# Reading the interface between a nanobody and HypA

The starting design is a 122-residue nanobody that sits against a mostly helical face of archaeal HypA, a hydrogenase maturation factor.

Target sequence: MHEFSVMSQIVEAVLQEAKKHNVKSVDEVHLEIGELTFLGHEQMKFAYQVLTEKNMLKNSKVIISEKKAKIKCKKCSYNGKIEYEHDPSFHFSLPRFTCPKCSAPVEIVEGKECIIRRIVAEED

Starting nanobody: QVQLQESGGGLVQAGGSLRLSCAAAGRTSSIKVVGWFRQAPGKEREFVGTMYGGTGSTYYADSVKGRFIISRDNAKNTVYLQMNSLKPEDTAVYYCAALAYNYRTGEDALYWGQGTQVTVSS

Backbone model:
């Protein structure tokens, strides 16, 4: 998933919402980004500032919070956070999609989201 | 807090290569992301690619993927755009931009270079 493409859709949605409600200006846009999207937060901020430079969102802030992944075992009663395995071939850890108790596949309950949590704006 | 200067543009024949440089000055340790953009006459500014300051991970627009390579030299505070297999449609003013922490405001700020012209002749 490419941060610029994702942020372009978010900015368009915010602009449409601001026009719908006839707001004077937007102060903040709050995003909730799932852990399993693997979207870089600094790359998302960079994209936001570039994409808002020449519209009514100029000078607004994007505020990003992470939604932690939650998994559920398909075989046993395990519920928990996603675990990571360090791969010597990579500089970062890889998510494990198997149950830590029984090795059965897991269901991802949360952590794939990329949503606009709220928009803080000033009215006319 | 950060100044950016592009260089390396010029005239090149189709199929040729150029390497652009984006030299950073000032509080360069505050730079979090560097990106390349381009603007052809009568068109809107187009994303070309980015490099994340920490890991050096890169991402490219589909139109340049496989032809353009972003690299850096941390000792020189310079990010490069190697442009290979150039086409006439690559003709544009190329800009670098950086997201960097602004110590006066306590917030990240966007900084732009002045641009360098690349012209690809057929």
């Amino acid at each position: 998933m490419h941060e610029f493409s994702v942020m372009s859709q978010i900015v368009e949605a915010v602009l449409q919402e601001a026009k719908k409600h006839n707001v004077k200006s937007v102060d903040e846009v709050h995003l909730e980004i799932g852990e399993l999207t693997f979207l870089g937060h600094e790359q998302m901020k960079f994209a936001y500032q570039v994409l808002t430079e020449k519209n009514m969102l100029k000078n607004s802030k994007v505020i990003i919070s992470e939604k932690k992944a939650k998994i559920k075992c398909k075989k046993c009663s395990y519920n928990g956070k996603i675990e990571y395995e360090h791969d010597p071939s990579f500089h970062f850890s890889l998510p494990r999609f198997t149950c830590p108790k029984c090795s059965a596949p897991v269901e991802i309950v949360e952590g794939k989201e990329c949503i606009i949590r709220r928009i803080v704006a000033e009215e006319d | 807090q950060v100044q950016l200067q592009e260089s390396g543009g010029g005239l090149v024949q189709a199929g040729g290569s150029l390497r652009l440089s984006c030299a950073a000055a000032g509080r360069t340790s505050s730079i979090k992301v560097v990106g390349w953009f381009r603007q052809a006459p009568g068109k809107e500014r187009e994303f070309v690619g980015t490099m994340y300051g920490g890991t050096g991970s890169t991402y490219y627009a589909d139109s340049v993927k496989g032809r353009f390579i972003i690299s850096r030299d941390n000792a020189k505070n310079t990010v490069y755009l190697q442009m290979n297999s150039l086409k006439p449609e690559d003709t544009a003013v190329y800009y670098c931009a950086a997201l960097a922490y602004n110590y006066r405001t306590g917030e990240d700020a966007l900084y732009w270079g002045q641009g360098t012209q690349v012209t690809v002749s057929s």

Numbering runs sequentially along each chain, without an antibody scheme. The binder's V33, F37, T50, A97, L99 and L110 gather around target F46. Binder Y52 rests against target E42 and Q43, while binder R45 and E107 form salt bridges with target E53 and K61, respectively.

Every structure and outcome here comes from computation, not measurement. Each variant makes its swaps in the binder and is compared with the baseline, the best design so far.

## Y52N

The Y52N variant and the starting design bind about equally: true or false? False; the variant is predicted to bind better. In CDR2, tyrosine packs against target E42 and Q43, whereas asparagine hydrogen-bonds to both. A small amide seems to suit this polar patch, even though binder T50 loses its hydrogen bond to Q43 and its packing on F46. Y52N joins the baseline.

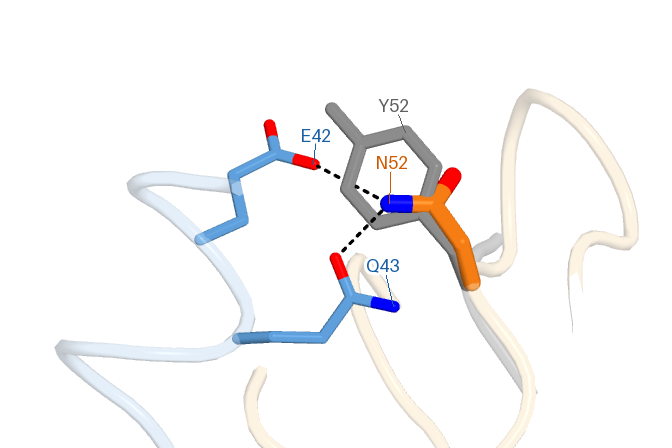
Y52N beside target E42 and Q43, with the old side chain gray, the new one orange and target residues blue. Here and below, any dashes link polar atoms that lie close in one sampled model; the discussion ignores those that don't recur across predictions.

## L99N/L110F

Does L99N/L110F make the binder less effective? Yes, far less in the prediction. Both CDR3 leucines pack against target F46 and Q49, with L99 also reaching K45 and L110 reaching V50. The variant has no reliable pose. Added polarity at 99, added bulk at 110, or both could be responsible.

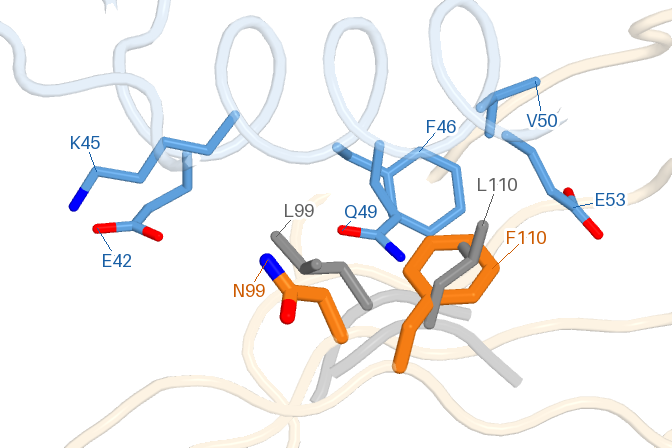
L99N/L110F near target K45, F46, Q49 and V50.

## G35K/A97K

How does predicted affinity change with G35K/A97K? It falls steeply. G35 in CDR1 grazes target F46, and A97 in CDR3 packs against it. With two lysines, the model cannot place the binder confidently, plausibly because long, charged chains fit poorly beside that ring.

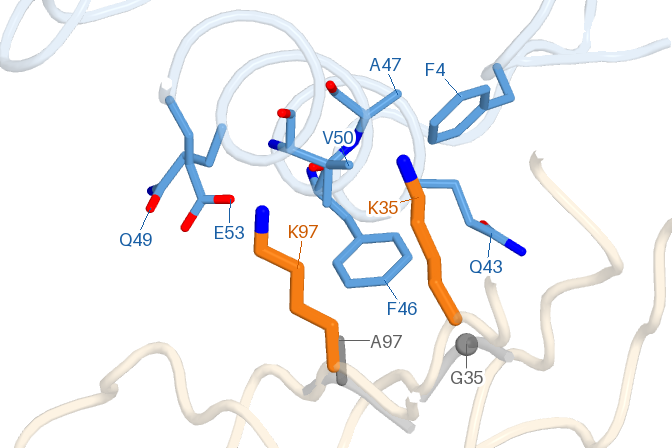
G35K/A97K overlaid on the baseline pose, near target F4, F46 and V50.

## E107N

Does E107N leave binding intact? No, it is predicted to impair it severely. CDR3's E107 forms a salt bridge with target K61, which neutral asparagine cannot do, and no dependable pose emerges. Losing negative charge from this loop may be the cause.

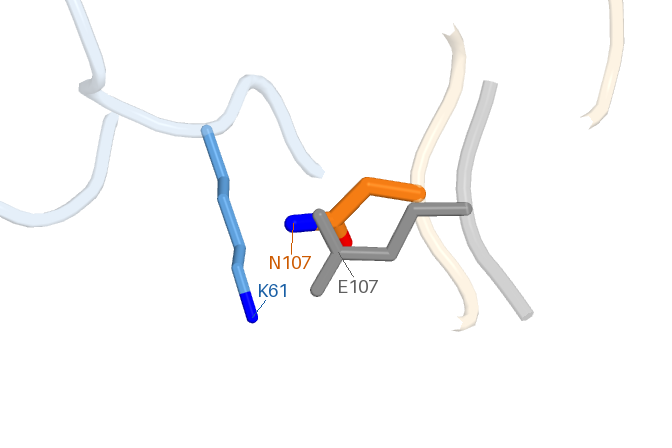
E107N overlaid on the baseline pose, beside target K61.

## T50L/A97L

What is the expected outcome of T50L/A97L? Probably much diminished binding. Position 50 in CDR2 goes from brushing target F46 to packing against F46 and Q43, and L97 keeps alanine's contact with F46. But binder W112 loses target V50, suggesting that the extra bulk displaces neighbors.

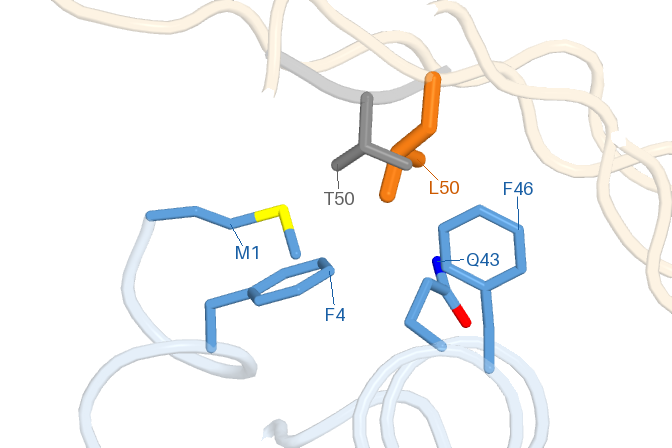
T50L, one swap of the pair, near target Q43 and F46.

## R104K

Consider R104K: does it raise, lower or preserve predicted binding? It preserves it. This CDR3 swap keeps the positive charge, and neither side chain steadily touches the target. The baseline keeps arginine.

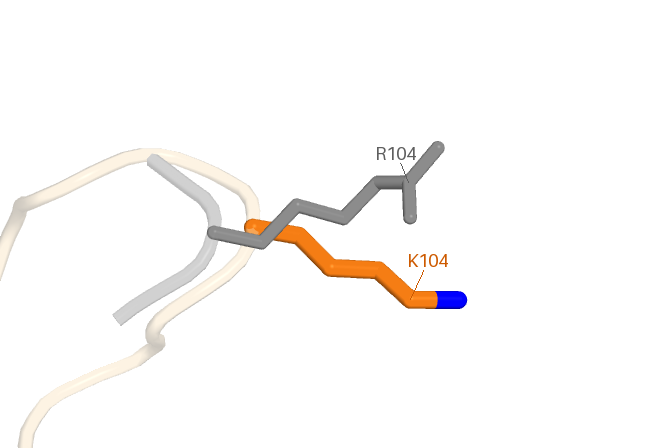
R104K, with no target residue close enough to draw.

## G54R

The G54R variant and the baseline bind about equally: true or false? True, as modelled. This CDR2 glycine has no steady target contact, and arginine only grazes target E42. Opposite charges are close, but no salt bridge results, and the swap is not kept.

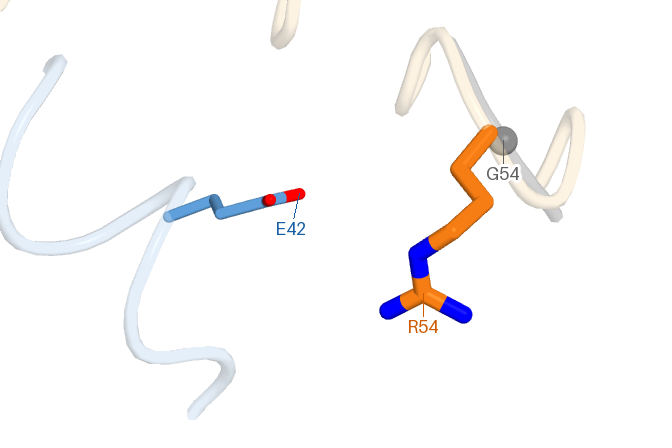
G54R near target E42.

## Y59Q/L99I

Does Y59Q/L99I make the binder less effective? Yes, predicted binding is weaker. CDR2's Y59 packs against target H2, whereas glutamine merely brushes M1 and E3. Isoleucine at 99 keeps target F46 and Q49 but loses K45. Elsewhere, binder F47 gains packing on H2 and binder K32 loses it on E42. Either swap could account for the decline.

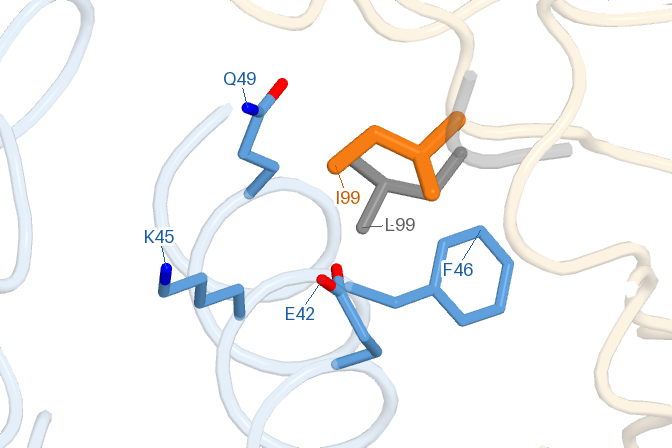
L99I, one swap of the pair, near target K45, F46 and Q49.

## L110T

What happens to predicted affinity with L110T? It holds steady. Threonine gives up leucine's contact with target V50 but still packs against F46 and Q49, and adds hydrogen bonds to Q49, including one through the backbone. Binder T50 also regains F46. The gains seem to balance the loss, and leucine stays.

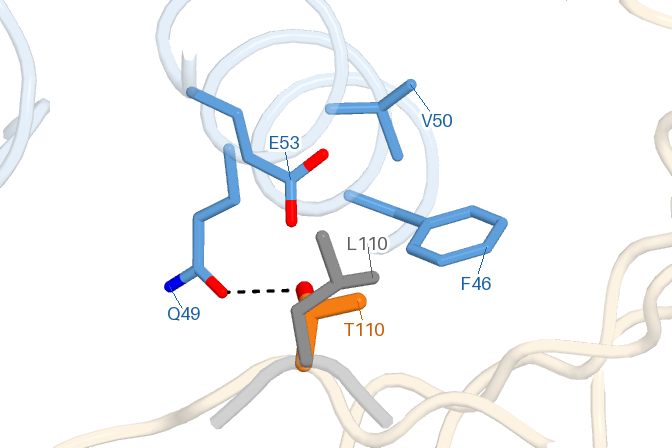
L110T near target F46, Q49 and V50.

## V34F/A97L

Does V34F/A97L leave binding intact? No, the prediction is far worse. CDR1's V34 grazes target F46, but phenylalanine makes no steady contact; L97 still packs against F46. Binder T50 gains F46, while N52 loses its hydrogen bond to target E42 and W112 loses target V50. Both A97L variants lose that last contact, which casts suspicion on leucine here, although it is never tested alone.

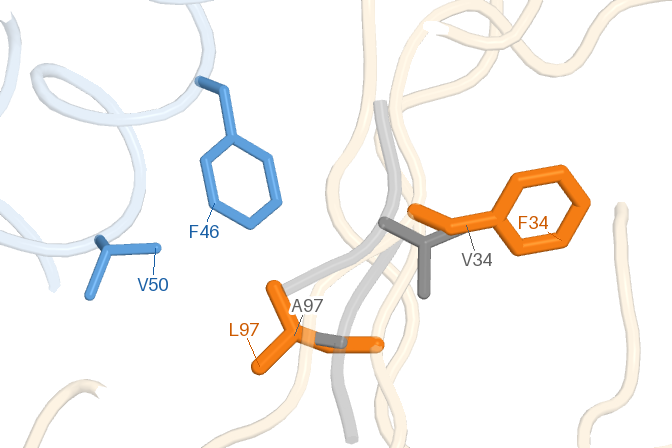
V34F/A97L near target F46 and V50.

## E107N/A109E

What should we expect from E107N/A109E? Probably improved binding. Asparagine at 107 only grazes target K61, giving up the salt bridge, and CDR3 position 109 brushes target Q49 as either alanine or glutamate. Since E107N alone fares so poorly, A109E makes the difference in this setting. The contacts do not explain why, though restoring the loop's negative charge is one possibility. Both swaps join the baseline.

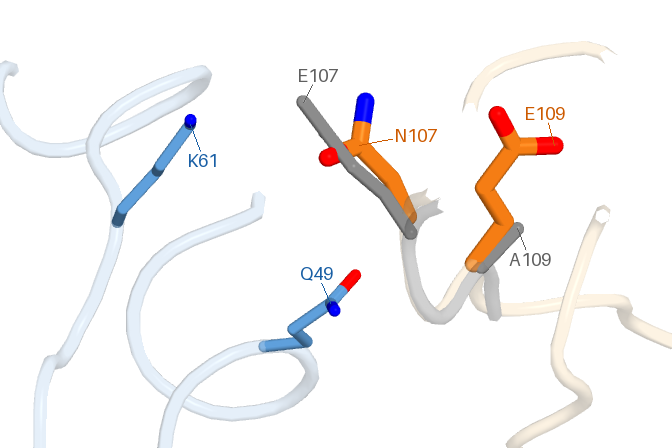
E107N/A109E near target Q49 and K61.

## G35W/D108H

Consider G35W/D108H: does it raise, lower or preserve predicted binding? It lowers it sharply, leaving no trustworthy pose. In this baseline, CDR3's D108 forms a salt bridge with target K45 and a backbone hydrogen bond to Q49. Histidine removes its negative charge, while tryptophan may crowd target F46 where glycine only grazes it.

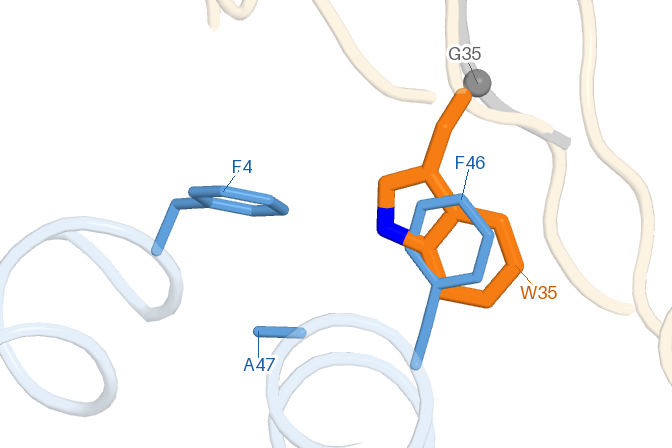
G35W, one swap of the pair, overlaid on the baseline pose near target F4, F46 and A47.

## L99V/D108T

The L99V/D108T variant and the baseline bind about equally: true or false? False; it is predicted to bind far worse, and its placement is uncertain. Valine shortens the side chain lying against target K45, F46 and Q49, and threonine cannot form a salt bridge with K45. These chemically modest swaps may together loosen the hold on one stretch of helix.

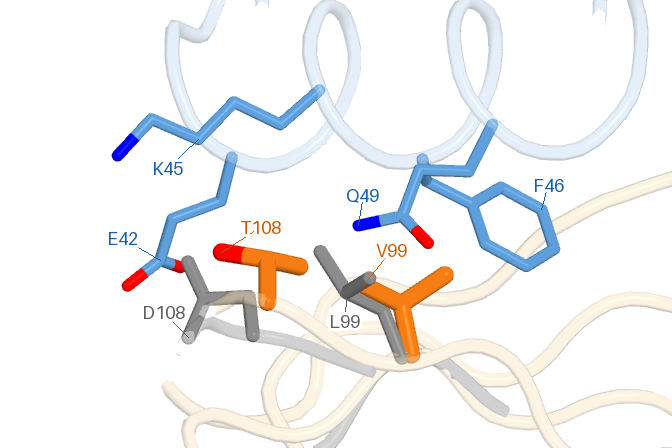
L99V/D108T overlaid on the baseline pose, near target K45, F46 and Q49.

## L110N

Does L110N make the binder less effective? Yes, by a wide predicted margin. Like threonine, asparagine keeps target F46 and Q49, loses V50 and adds a backbone hydrogen bond to Q49. Here, though, binder N52 loses its hydrogen bond to E42, L99 loses Q49, and W112 loses packing on E53. Threonine's methyl group may supply nonpolar character that asparagine lacks, although the two are tested on different baselines.

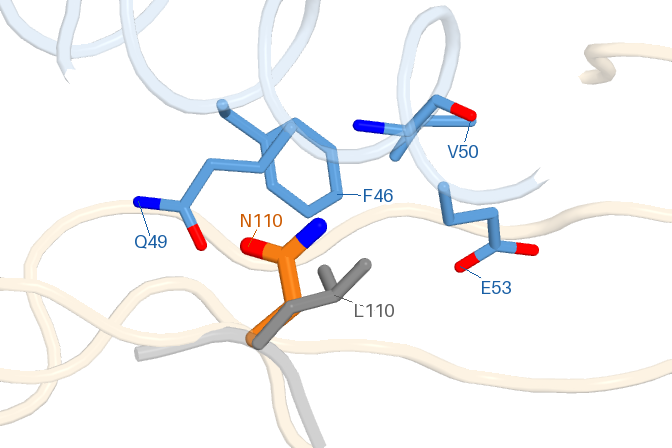
L110N near target F46, Q49 and V50.

## N52D

How does predicted affinity respond to N52D? It stays about level. Aspartate loses the hydrogen bond to target E42 and only grazes Q43, and binder D108 now lies near the like-charged E42. Perhaps in compensation, binder K32 gains a salt bridge with E42 and T50 packs against Q43. Asparagine stays.

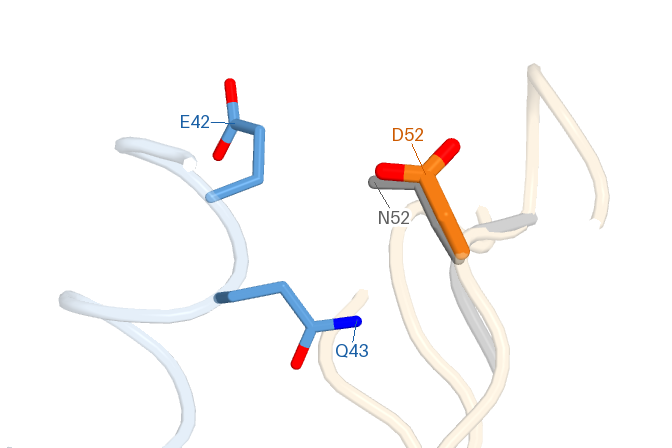
N52D beside target E42 and Q43.

## Y59M/D108L

Does Y59M/D108L leave binding intact? No, modelled binding suffers greatly, and the pose is unresolved. Methionine replaces the ring that rests on target H2, and leucine removes the charge that pairs with target K45. Every variant replacing D108 fares badly, but each carries another swap too.

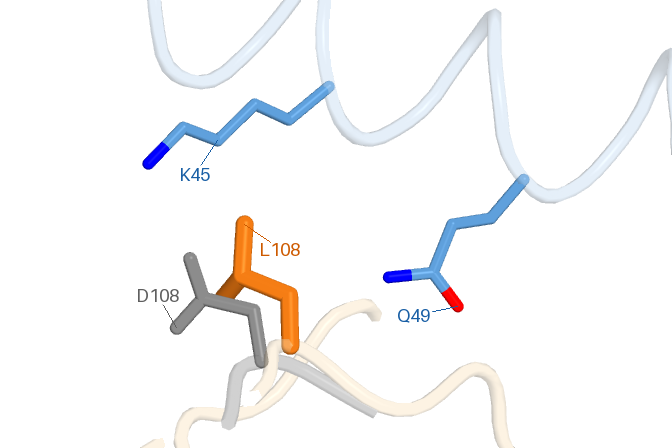
D108L, one swap of the pair, overlaid on the baseline pose near target K45 and Q49.

## A98P/L99G

What is the expected outcome of A98P/L99G? Probably much weaker binding, with no credible pose. CDR3's A98 only brushes target F46, but proline restricts the backbone, while glycine removes the side chain covering target K45, F46 and Q49. Altered loop shape and lost packing could both contribute.

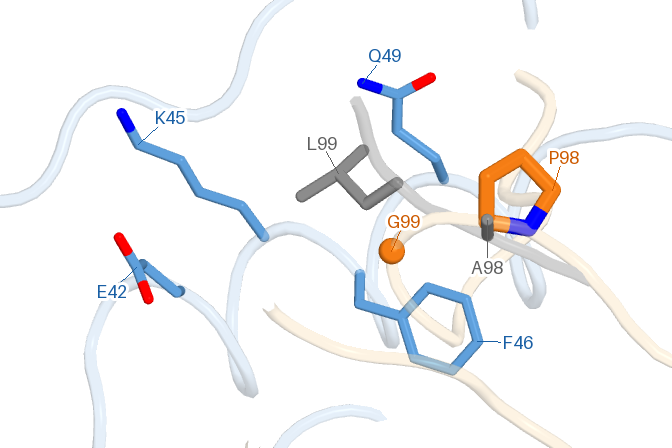
A98P/L99G overlaid on the baseline pose, near target K45, F46 and Q49.

## What HypA asks of a binder

The best design overall is Y52N/E107N/A109E. It is predicted to bind far better than the start, with moderate confidence in its interface.

Final nanobody: QVQLQESGGGLVQAGGSLRLSCAAAGRTSSIKVVGWFRQAPGKEREFVGTMNGGTGSTYYADSVKGRFIISRDNAKNTVYLQMNSLKPEDTAVYYCAALAYNYRTGNDELYWGQGTQVTVSS

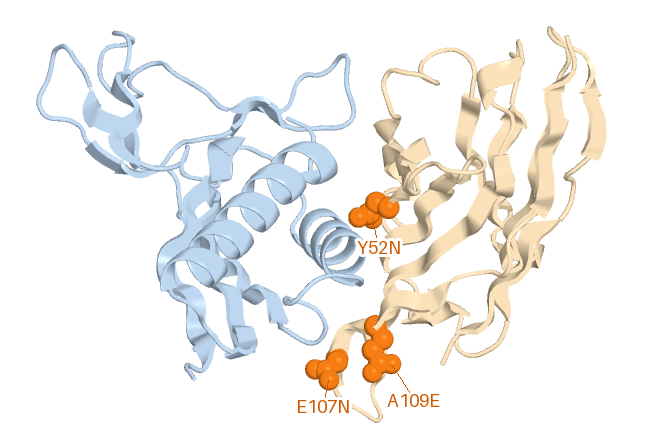
The final complex, with the target pale blue, the binder pale orange and the changed side chains as orange spheres.

The predictions favor a snug, largely nonpolar surface around target F46, built from binder V33, F37, T50, A97, L99 and L110. They favor keeping positions 35 and 97 small and leucine at 99, though that evidence comes from paired swaps. Position 110 accepts leucine or threonine. Aromatic F47 and Y59 cover the target's N-terminal end, and W112 covers V50 and E53; of these, only Y59 is varied.

Around that center, the predictions favor a small polar residue at 52 facing target E42 and Q43, and retaining aspartate at 108 opposite target K45. Binder R45 pairs with target E53 in both the starting and final designs. The salt bridge to target K61 is dispensable when E109 accompanies N107, and the swaps tried at 54 and 104 change little. The changes to avoid appear to be bulk or charge crowded against F46, asparagine at 110, and removal of an acidic residue from CDR3 without a replacement.